# Shaping a nanobody against a Zn-ribbon OB-fold protein

The target is a Zn-ribbon domain-containing OB-fold protein from Halobacteria.

Target sequence: MSDTTKPDAPEPSNATQEYWKATTEDQLVLPYCLDCEDYFFYPRGYCPNCMSANIEYREASGEAELVSYTTVYRPPAPSLQERAPYINAIVRLEEGVQMMSNIEAESEEHLEVGMPVEVTFVETSGEYKLPYFEPAGGE

Starting nanobody, numbered sequentially along the chain: EVQLVESGGGLVQTGGSLRLSCTASGSISVFQIMGWYRQVPGTQYELVAGINLKDITRYEDSVKGRFTISRDNAKNTLYLQMNSLKPEDTGMYYCAGEYIFQLRESWGQGTQVTVSS

The two are predicted to dock like this:
Amino acid sequence: MSDTTKPDAPEPSNATQEYWKATTEDQLVLPYCLDCEDYFFYPRGYCPNCMSANIEYREASGEAELVSYTTVYRPPAPSLQERAPYINAIVRLEEGVQMMSNIEAESEEHLEVGMPVEVTFVETSGEYKLPYFEPAGGE
Amino acid sequence: EVQLVESGGGLVQTGGSLRLSCTASGSISVFQIMGWYRQVPGTQYELVAGINLKDITRYEDSVKGRFTISRDNAKNTLYLQMNSLKPEDTGMYYCAGEYIFQLRESWGQGTQVTVSS
């Protein structure tokens, strides 16, 4: 029986395998376009700036700042409804890219736009973890 | 969520042409990359043609020079012009978009392209 308190495991594609494999070692990796010499977020293997496939994965620091957040009470996906309410957020990684994730906090009471957050890897029902974020310094 | 609906598939003879359309239920500017994919039997979907927000494109080698991807932001529509069709182009073609900031994408239900000899 899967643990109902844990999120469902992700299902990696060929393009996203490097990203998900890194999470098993508590590492966040980002695609890096060798032609643009810059990071991007979506790990599907094509640079959204130039459409190049000349991509490698590089470990990110896991440091970010909170750009926006909201508490989700009625998520559209059935698999997420059991875990509501949760705090969905956009964070800006130190490497300059933004990503959507969840904030691990008791409530949004202590959250503030611009505050530092750091990656925390959340167990799933499978082998891969989810890179969520938490207030830096354990808040 | 933006919904995508493909049209324009059908039966065509070798050497013929088809134009696929993908109409979105909302702004296609929410996608950092949109593309046309086809399913390789027994495997994963393969990108046939892709386009980003700056209209920079990428094509699979086997279709380069024969297929043209384009989009019309005012109509929220993505196109694939398919010329000089070959039997090996036969397959189910899907429109898909990758959302900005998210590990999330929208996919259409697919449109069948069949190229007879």

All structures and binding outcomes here are computed predictions, not measurements.

## The CDR loops at target P48, M51 and M100

Problem 1. Binder I33 lies against target Y46, P48 and M51, N52 hydrogen-bonds to the target backbone at P48 and N49, and F101 rests on target I90 and Q98. What does I33L/N52Q/F101T do?

Solution. The variant is predicted to bind much worse, with no reliable pose. Any of the three swaps could be responsible.

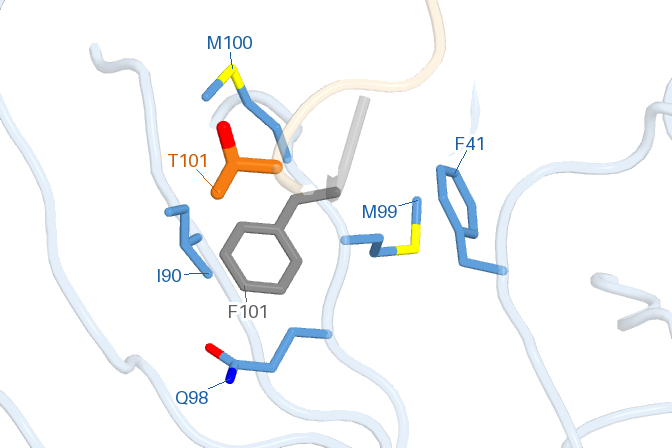
F101T near target I90, Q98 and M100, overlaid on the earlier pose, with the old side chain gray, the new one orange and target residues blue. Only one of the repeated predictions is pictured each time, with dashes for its possible hydrogen bonds; the discussion ignores those that don't recur across predictions.

Problem 2. Binder Q32 touches target P48, R58 hydrogen-bonds to the backbone of target M51, and F101 pairs backbones with target M100. How does Q32M/R58L/F101W fare?

Solution. It is computed to be unfavorable. M32 and L58 preserve their packing, but both hydrogen bonds vanish and W101 loses target I90. Added hydrophobic surface apparently cannot repay those losses.

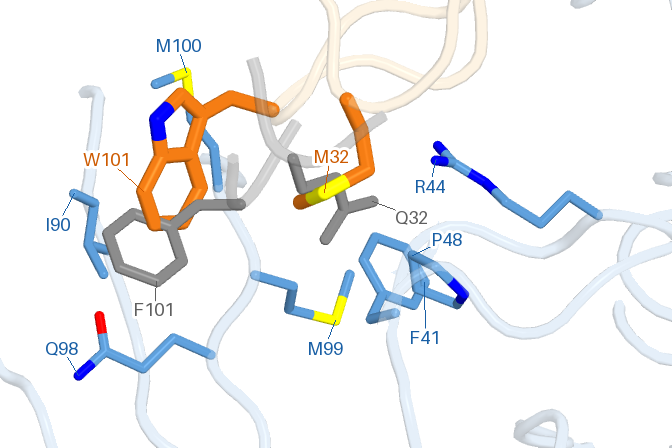
F101W and Q32M with target P48, I90, Q98 and M100.

Problem 3. Binder N52 bonds to the backbone of target P48 and N49 and touches target M51. What happens with N52S?

Solution. This swap is predicted to improve binding and enters the working design. Serine keeps the bond to target P48 and nestles against target P48 and M51. A smaller side chain probably fits this loop more comfortably, even with a bond lost.

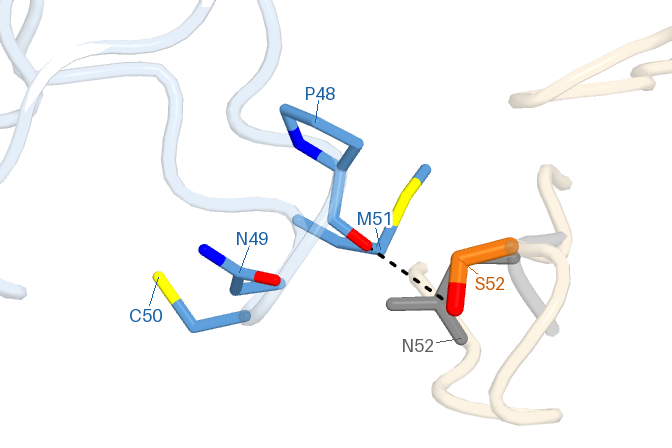
N52S beside target P48, N49, C50 and M51.

## Around the aromatic patch

Problem 4. Binder L103 sits among target Y19, W20, F41, Y42 and P43. What follows from L103P?

Solution. Proline is predicted to destabilize the complex severely. It reaches only target W20 and Y42, and binder E105 loses its salt bridge to target R44. The compact ring likely underfills the patch and constrains CDR3.

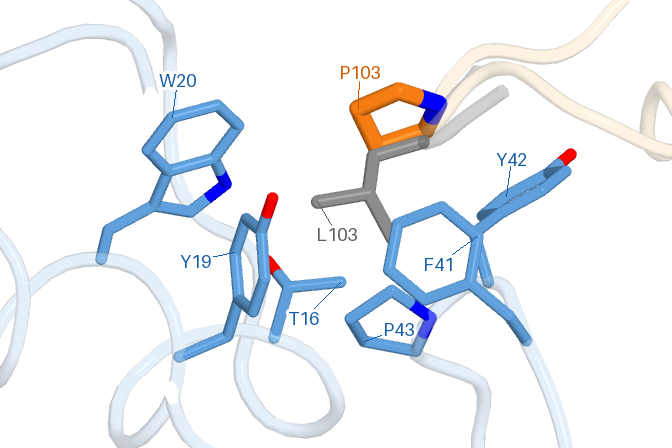
L103P among target Y19, W20, F41 and Y42.

Problem 5. Binder S52 bonds to target P48, Y99 grazes target Y42, and L103 fills the aromatic patch. What about S52L/Y99W/L103S?

Solution. The combination is predicted to be highly damaging, and no convincing complex emerges. Crowding at 52 and lost hydrophobic packing at 103 are plausible causes, though neither is isolated.

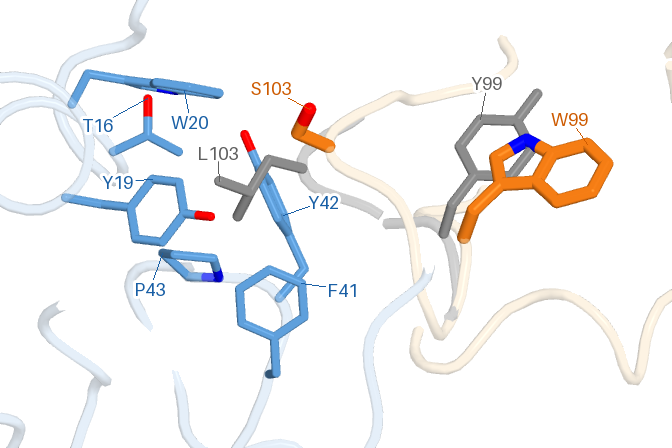
L103S and Y99W with target Y19, W20, F41 and Y42.

Problem 6. Binder I33 contacts target Y46, P48 and M51, while the backbone of R104 bonds to target Y42. How does I33F/R104W compare?

Solution. It is computed to be strongly unfavorable. The pose is too uncertain to interpret, so crowding by the new rings is only a guess.

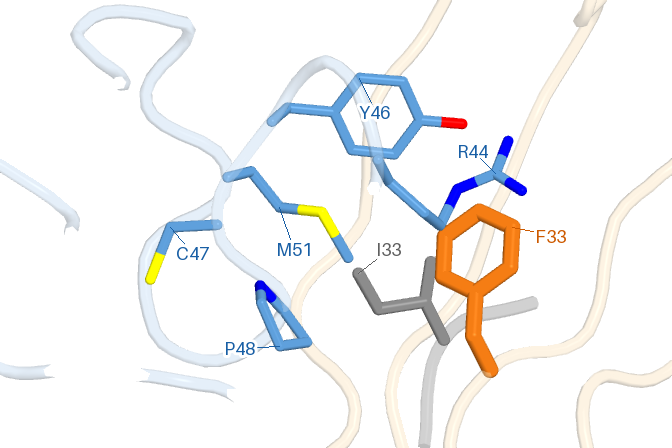
I33F near target Y46, P48 and M51.

Problem 7. Binder E98 leans on target Y42 and R44, and L103 occupies the aromatic patch. What does E98D/L103I bring?

Solution. The pair is predicted to stabilize the complex, and both swaps are kept. D98 makes a salt bridge with target R44, while I103 retains leucine's partners and adds target T16. Each swap preserves the chemistry and alters the shape, so either may refine the fit.

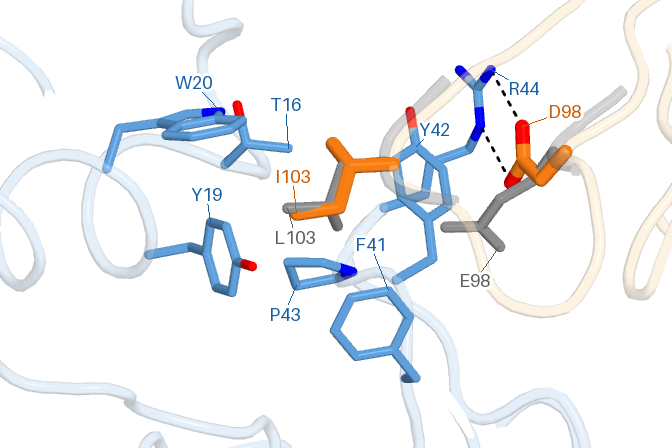
L103I and E98D with target T16, Y19, Y42 and R44.

## Contacts around target Y42, R44 and M51

Problem 8. Binder T57 only brushes target M51, and Q102 rests on target M100. What is the effect of T57P/Q102N?

Solution. It is predicted to impair binding. P57 remains peripheral, and N102 merely skims target F41, Y42 and M100. The shorter amide may lack the reach to pack, though proline could also strain CDR2.

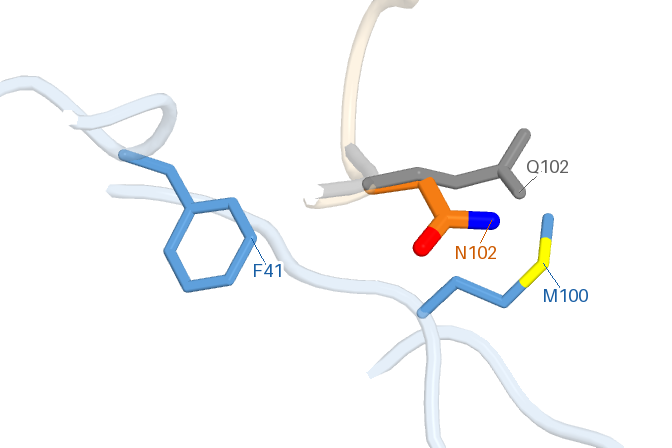
Q102N beside target F41 and M100.

Problem 9. Binder I33 and R58 both touch target Y46 and M51, while R104 now just grazes target Y42. Where does I33F/R58Q/R104N lead?

Solution. This design is predicted to bind far worse. Neither F33 nor Q58 reaches target Y46, and the bonds from binder 58 and Q32 to the backbone of target M51 and F41, respectively, disappear. The grip on this target loop seems to loosen broadly.

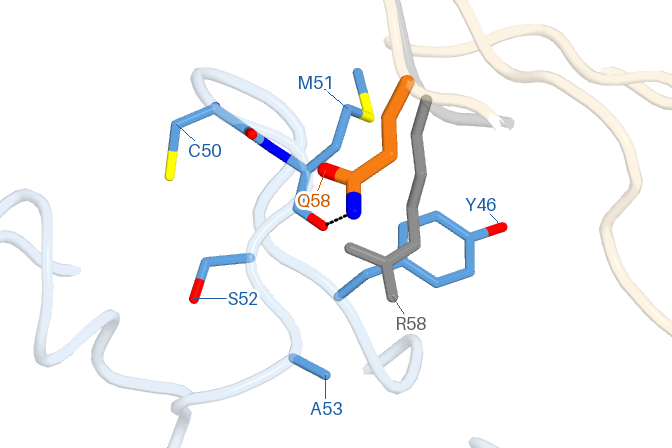
R58Q near target Y46, C50 and M51.

Problem 10. Binder D98 and E105 both form salt bridges with target R44. What if they trade side chains, as D98E/E105D?

Solution. The exchange is computed to be unfavorable. E98 still bridges to target R44, whereas D105 holds only the hydrogen bond to target Y42. Net charge is unchanged, which suggests that position 105 needs glutamate's reach.

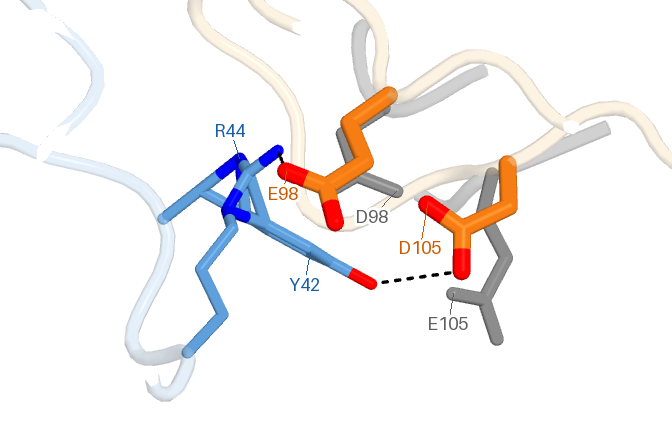
D98E and E105D with target Y42 and R44.

## The target strands and the CDR2 edge

Problem 11. Binder S52 bonds to target P48, I56 covers target C50 and M51, and F101 lies on target I90, Q98 and M99. How does S52T/I56V/F101Y do?

Solution. It is predicted to be advantageous, and all three swaps join the working design. T52 keeps its packing without the hydrogen bond, V56 touches only target C50, and Y101 retains phenylalanine's contacts. These contacts do not explain the gain.

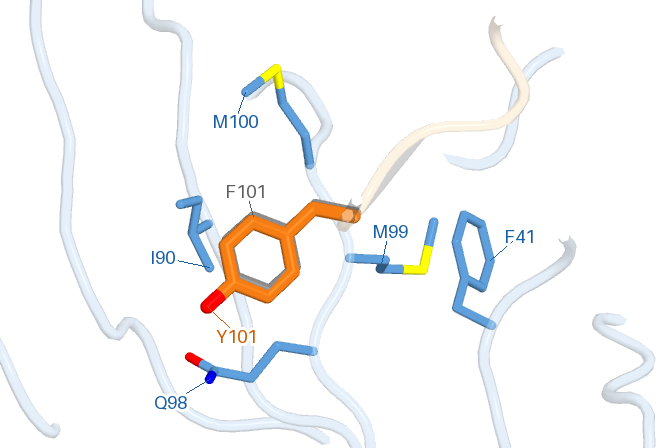
F101Y against target I90, Q98, M99 and M100.

Problem 12. Binder I51 scarcely meets target M51, Y101 lies along the target strands, and Q102 contacts target M100. What comes of I51M/Y101M/Q102A?

Solution. The set is predicted to destabilize the complex. Binder position 51 stays marginal and M101 keeps the backbone bond, but A102 loses target M100. This echoes step 8, although losing the ring at 101 may also matter.

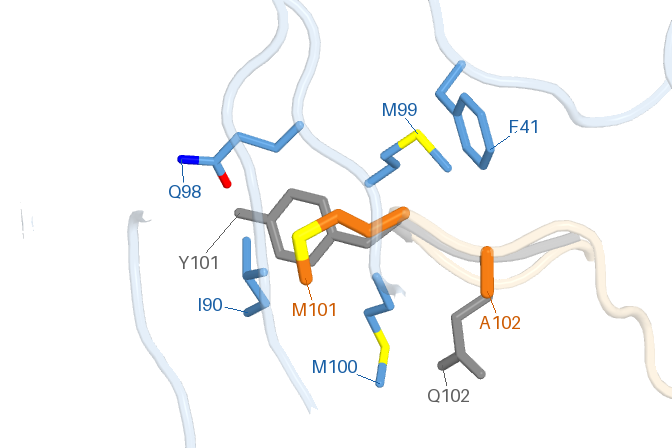
Y101M and Q102A with target F41, I90, Q98 and M100.

Problem 13. Binder T57 makes glancing contact with target M51. What does T57V change?

Solution. Valine is predicted to be tolerated, with essentially no difference, and the working design keeps threonine. The contact remains faint, so the hydroxyl probably contributes little.

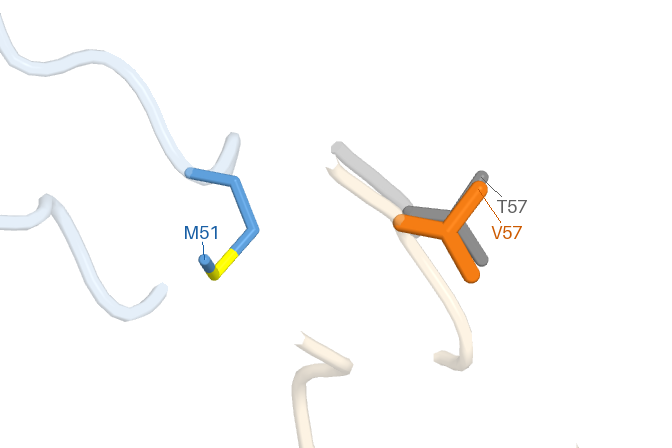
T57V beside target M51.

## The target loop from R44 to M51

Problem 14. Binder T52 sits against target P48 and M51, D98 bonds to both the side chain and backbone of target R44, and I103 meets target T16, Y19, F41 and Y42. What about T52L/D98E/I103L?

Solution. It is predicted to impair binding greatly, leaving no dependable pose. E98 and L103 both appeared in earlier, well-defined complexes, so suspicion falls mainly on L52.

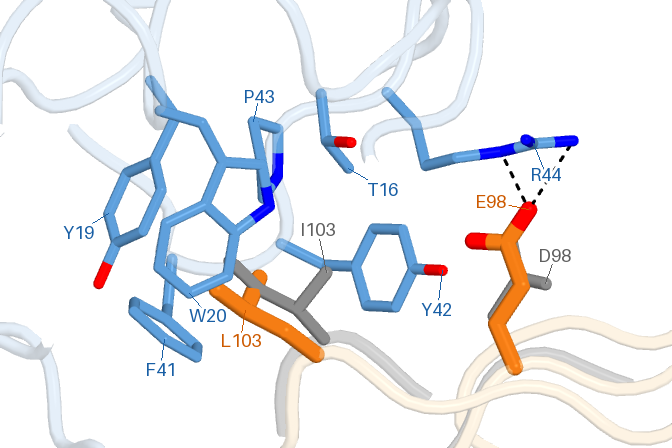
I103L and D98E with target T16, Y19, Y42 and R44.

Problem 15. With binder T52 resting on target P48 and M51, what does T52I do alone?

Solution. It is computed to be highly unfavorable. I52 additionally touches target N49, and the nanobody shifts position. The larger side chain probably cannot fit without displacing the binder, so an extra contact need not be a gain.

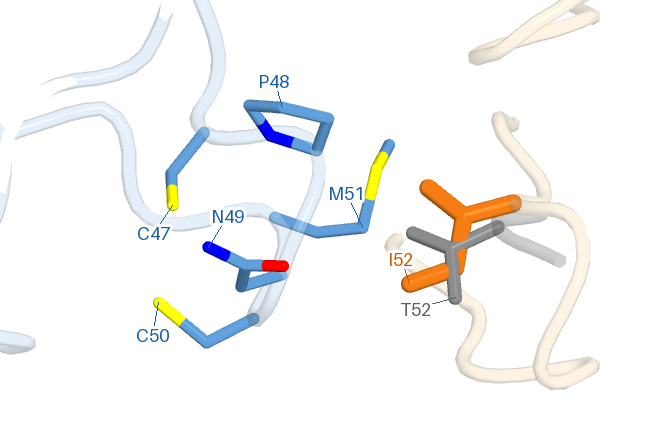
T52I beside target P48, N49 and M51.

Problem 16. Binder I33 touches target P43, Y46, P48 and M51, T52 shares the last two, and D98 pairs with target R44. How does I33Y/T52Y/D98F turn out?

Solution. The variant is predicted to bind far worse and cannot be placed with confidence. Large rings likely crowd the loop, and phenylalanine cannot supply a salt bridge.

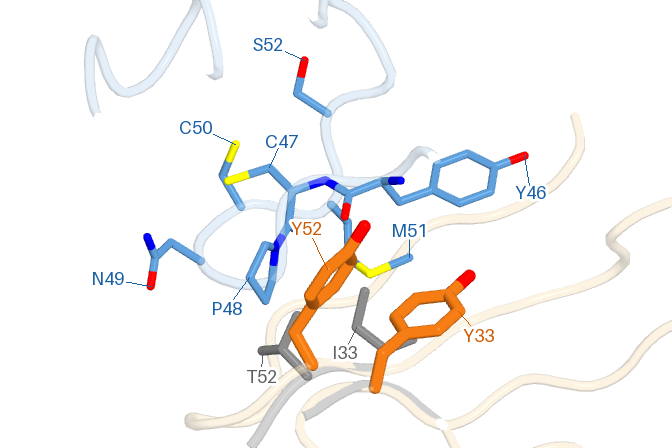
I33Y and T52Y, overlaid on the earlier pose, near target Y46, P48 and M51.

Problem 17. Binder D98 engages target R44, and Y101 covers target I90, Q98 and M99. What results from D98N/Y101W?

Solution. The pair is predicted to be damaging. W101 keeps tyrosine's contacts, but neutral N98 loses the salt bridge and backbone bond to target R44. Binder W107 and Q32 also lose target R44 and P43, respectively, although E105 gains a bond to target Y42. The missing charge is the likelier cause.

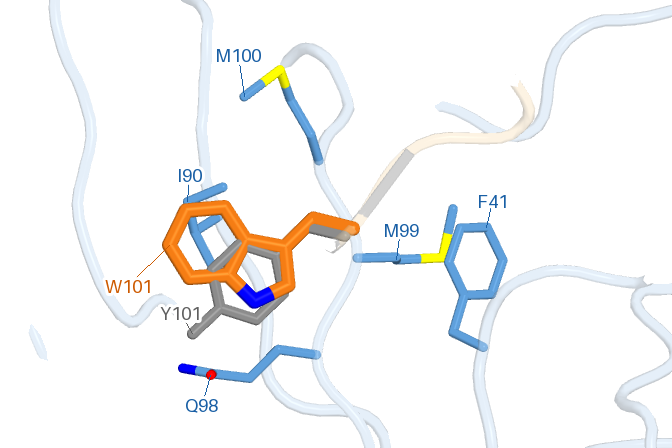
Y101W against target I90, Q98, M99 and M100.

## The whole interface

The best design comes from step 11. It carries N52T/I56V/E98D/F101Y/L103I relative to the start and is predicted to bind far better, with a confidently modelled interface.

Final sequence: EVQLVESGGGLVQTGGSLRLSCTASGSISVFQIMGWYRQVPGTQYELVAGITLKDVTRYEDSVKGRFTISRDNAKNTLYLQMNSLKPEDTGMYYCAGDYIYQIRESWGQGTQVTVSS

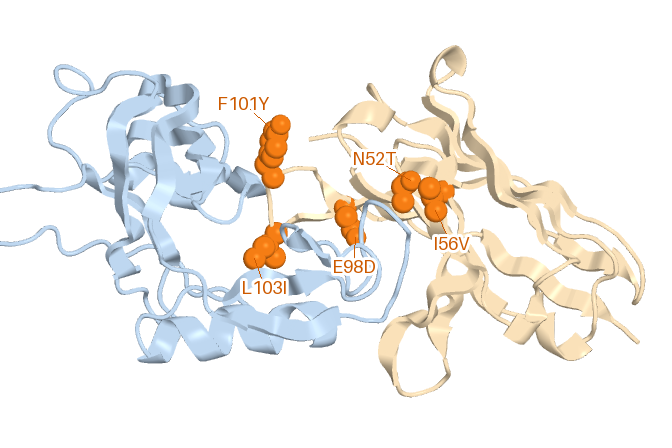
The final complex, with the target pale blue, the binder pale orange and side chains that differ from the start as orange spheres.

The predictions favor a binder that surrounds target R44 with acids, aspartate at 98 and glutamate at 105, supported by framework Y37 and W107. The aromatic patch suits a branched hydrophobic residue at binder 103, isoleucine in the best design. Along the target strands, they favor tyrosine or phenylalanine at 101, backbone-bonded to target M100, with glutamine at 102.

Against target Y46, P48 and M51, the preferred binder residues are I33, R58 and a small serine or threonine at 52. The clearest things to avoid are bulk at 52 and proline at 103. Rings at 33, tryptophan at 101, shorter side chains at 102 or 105, and loss of the charge at 58 or 98 also look unfavorable, though that evidence comes only from combined swaps.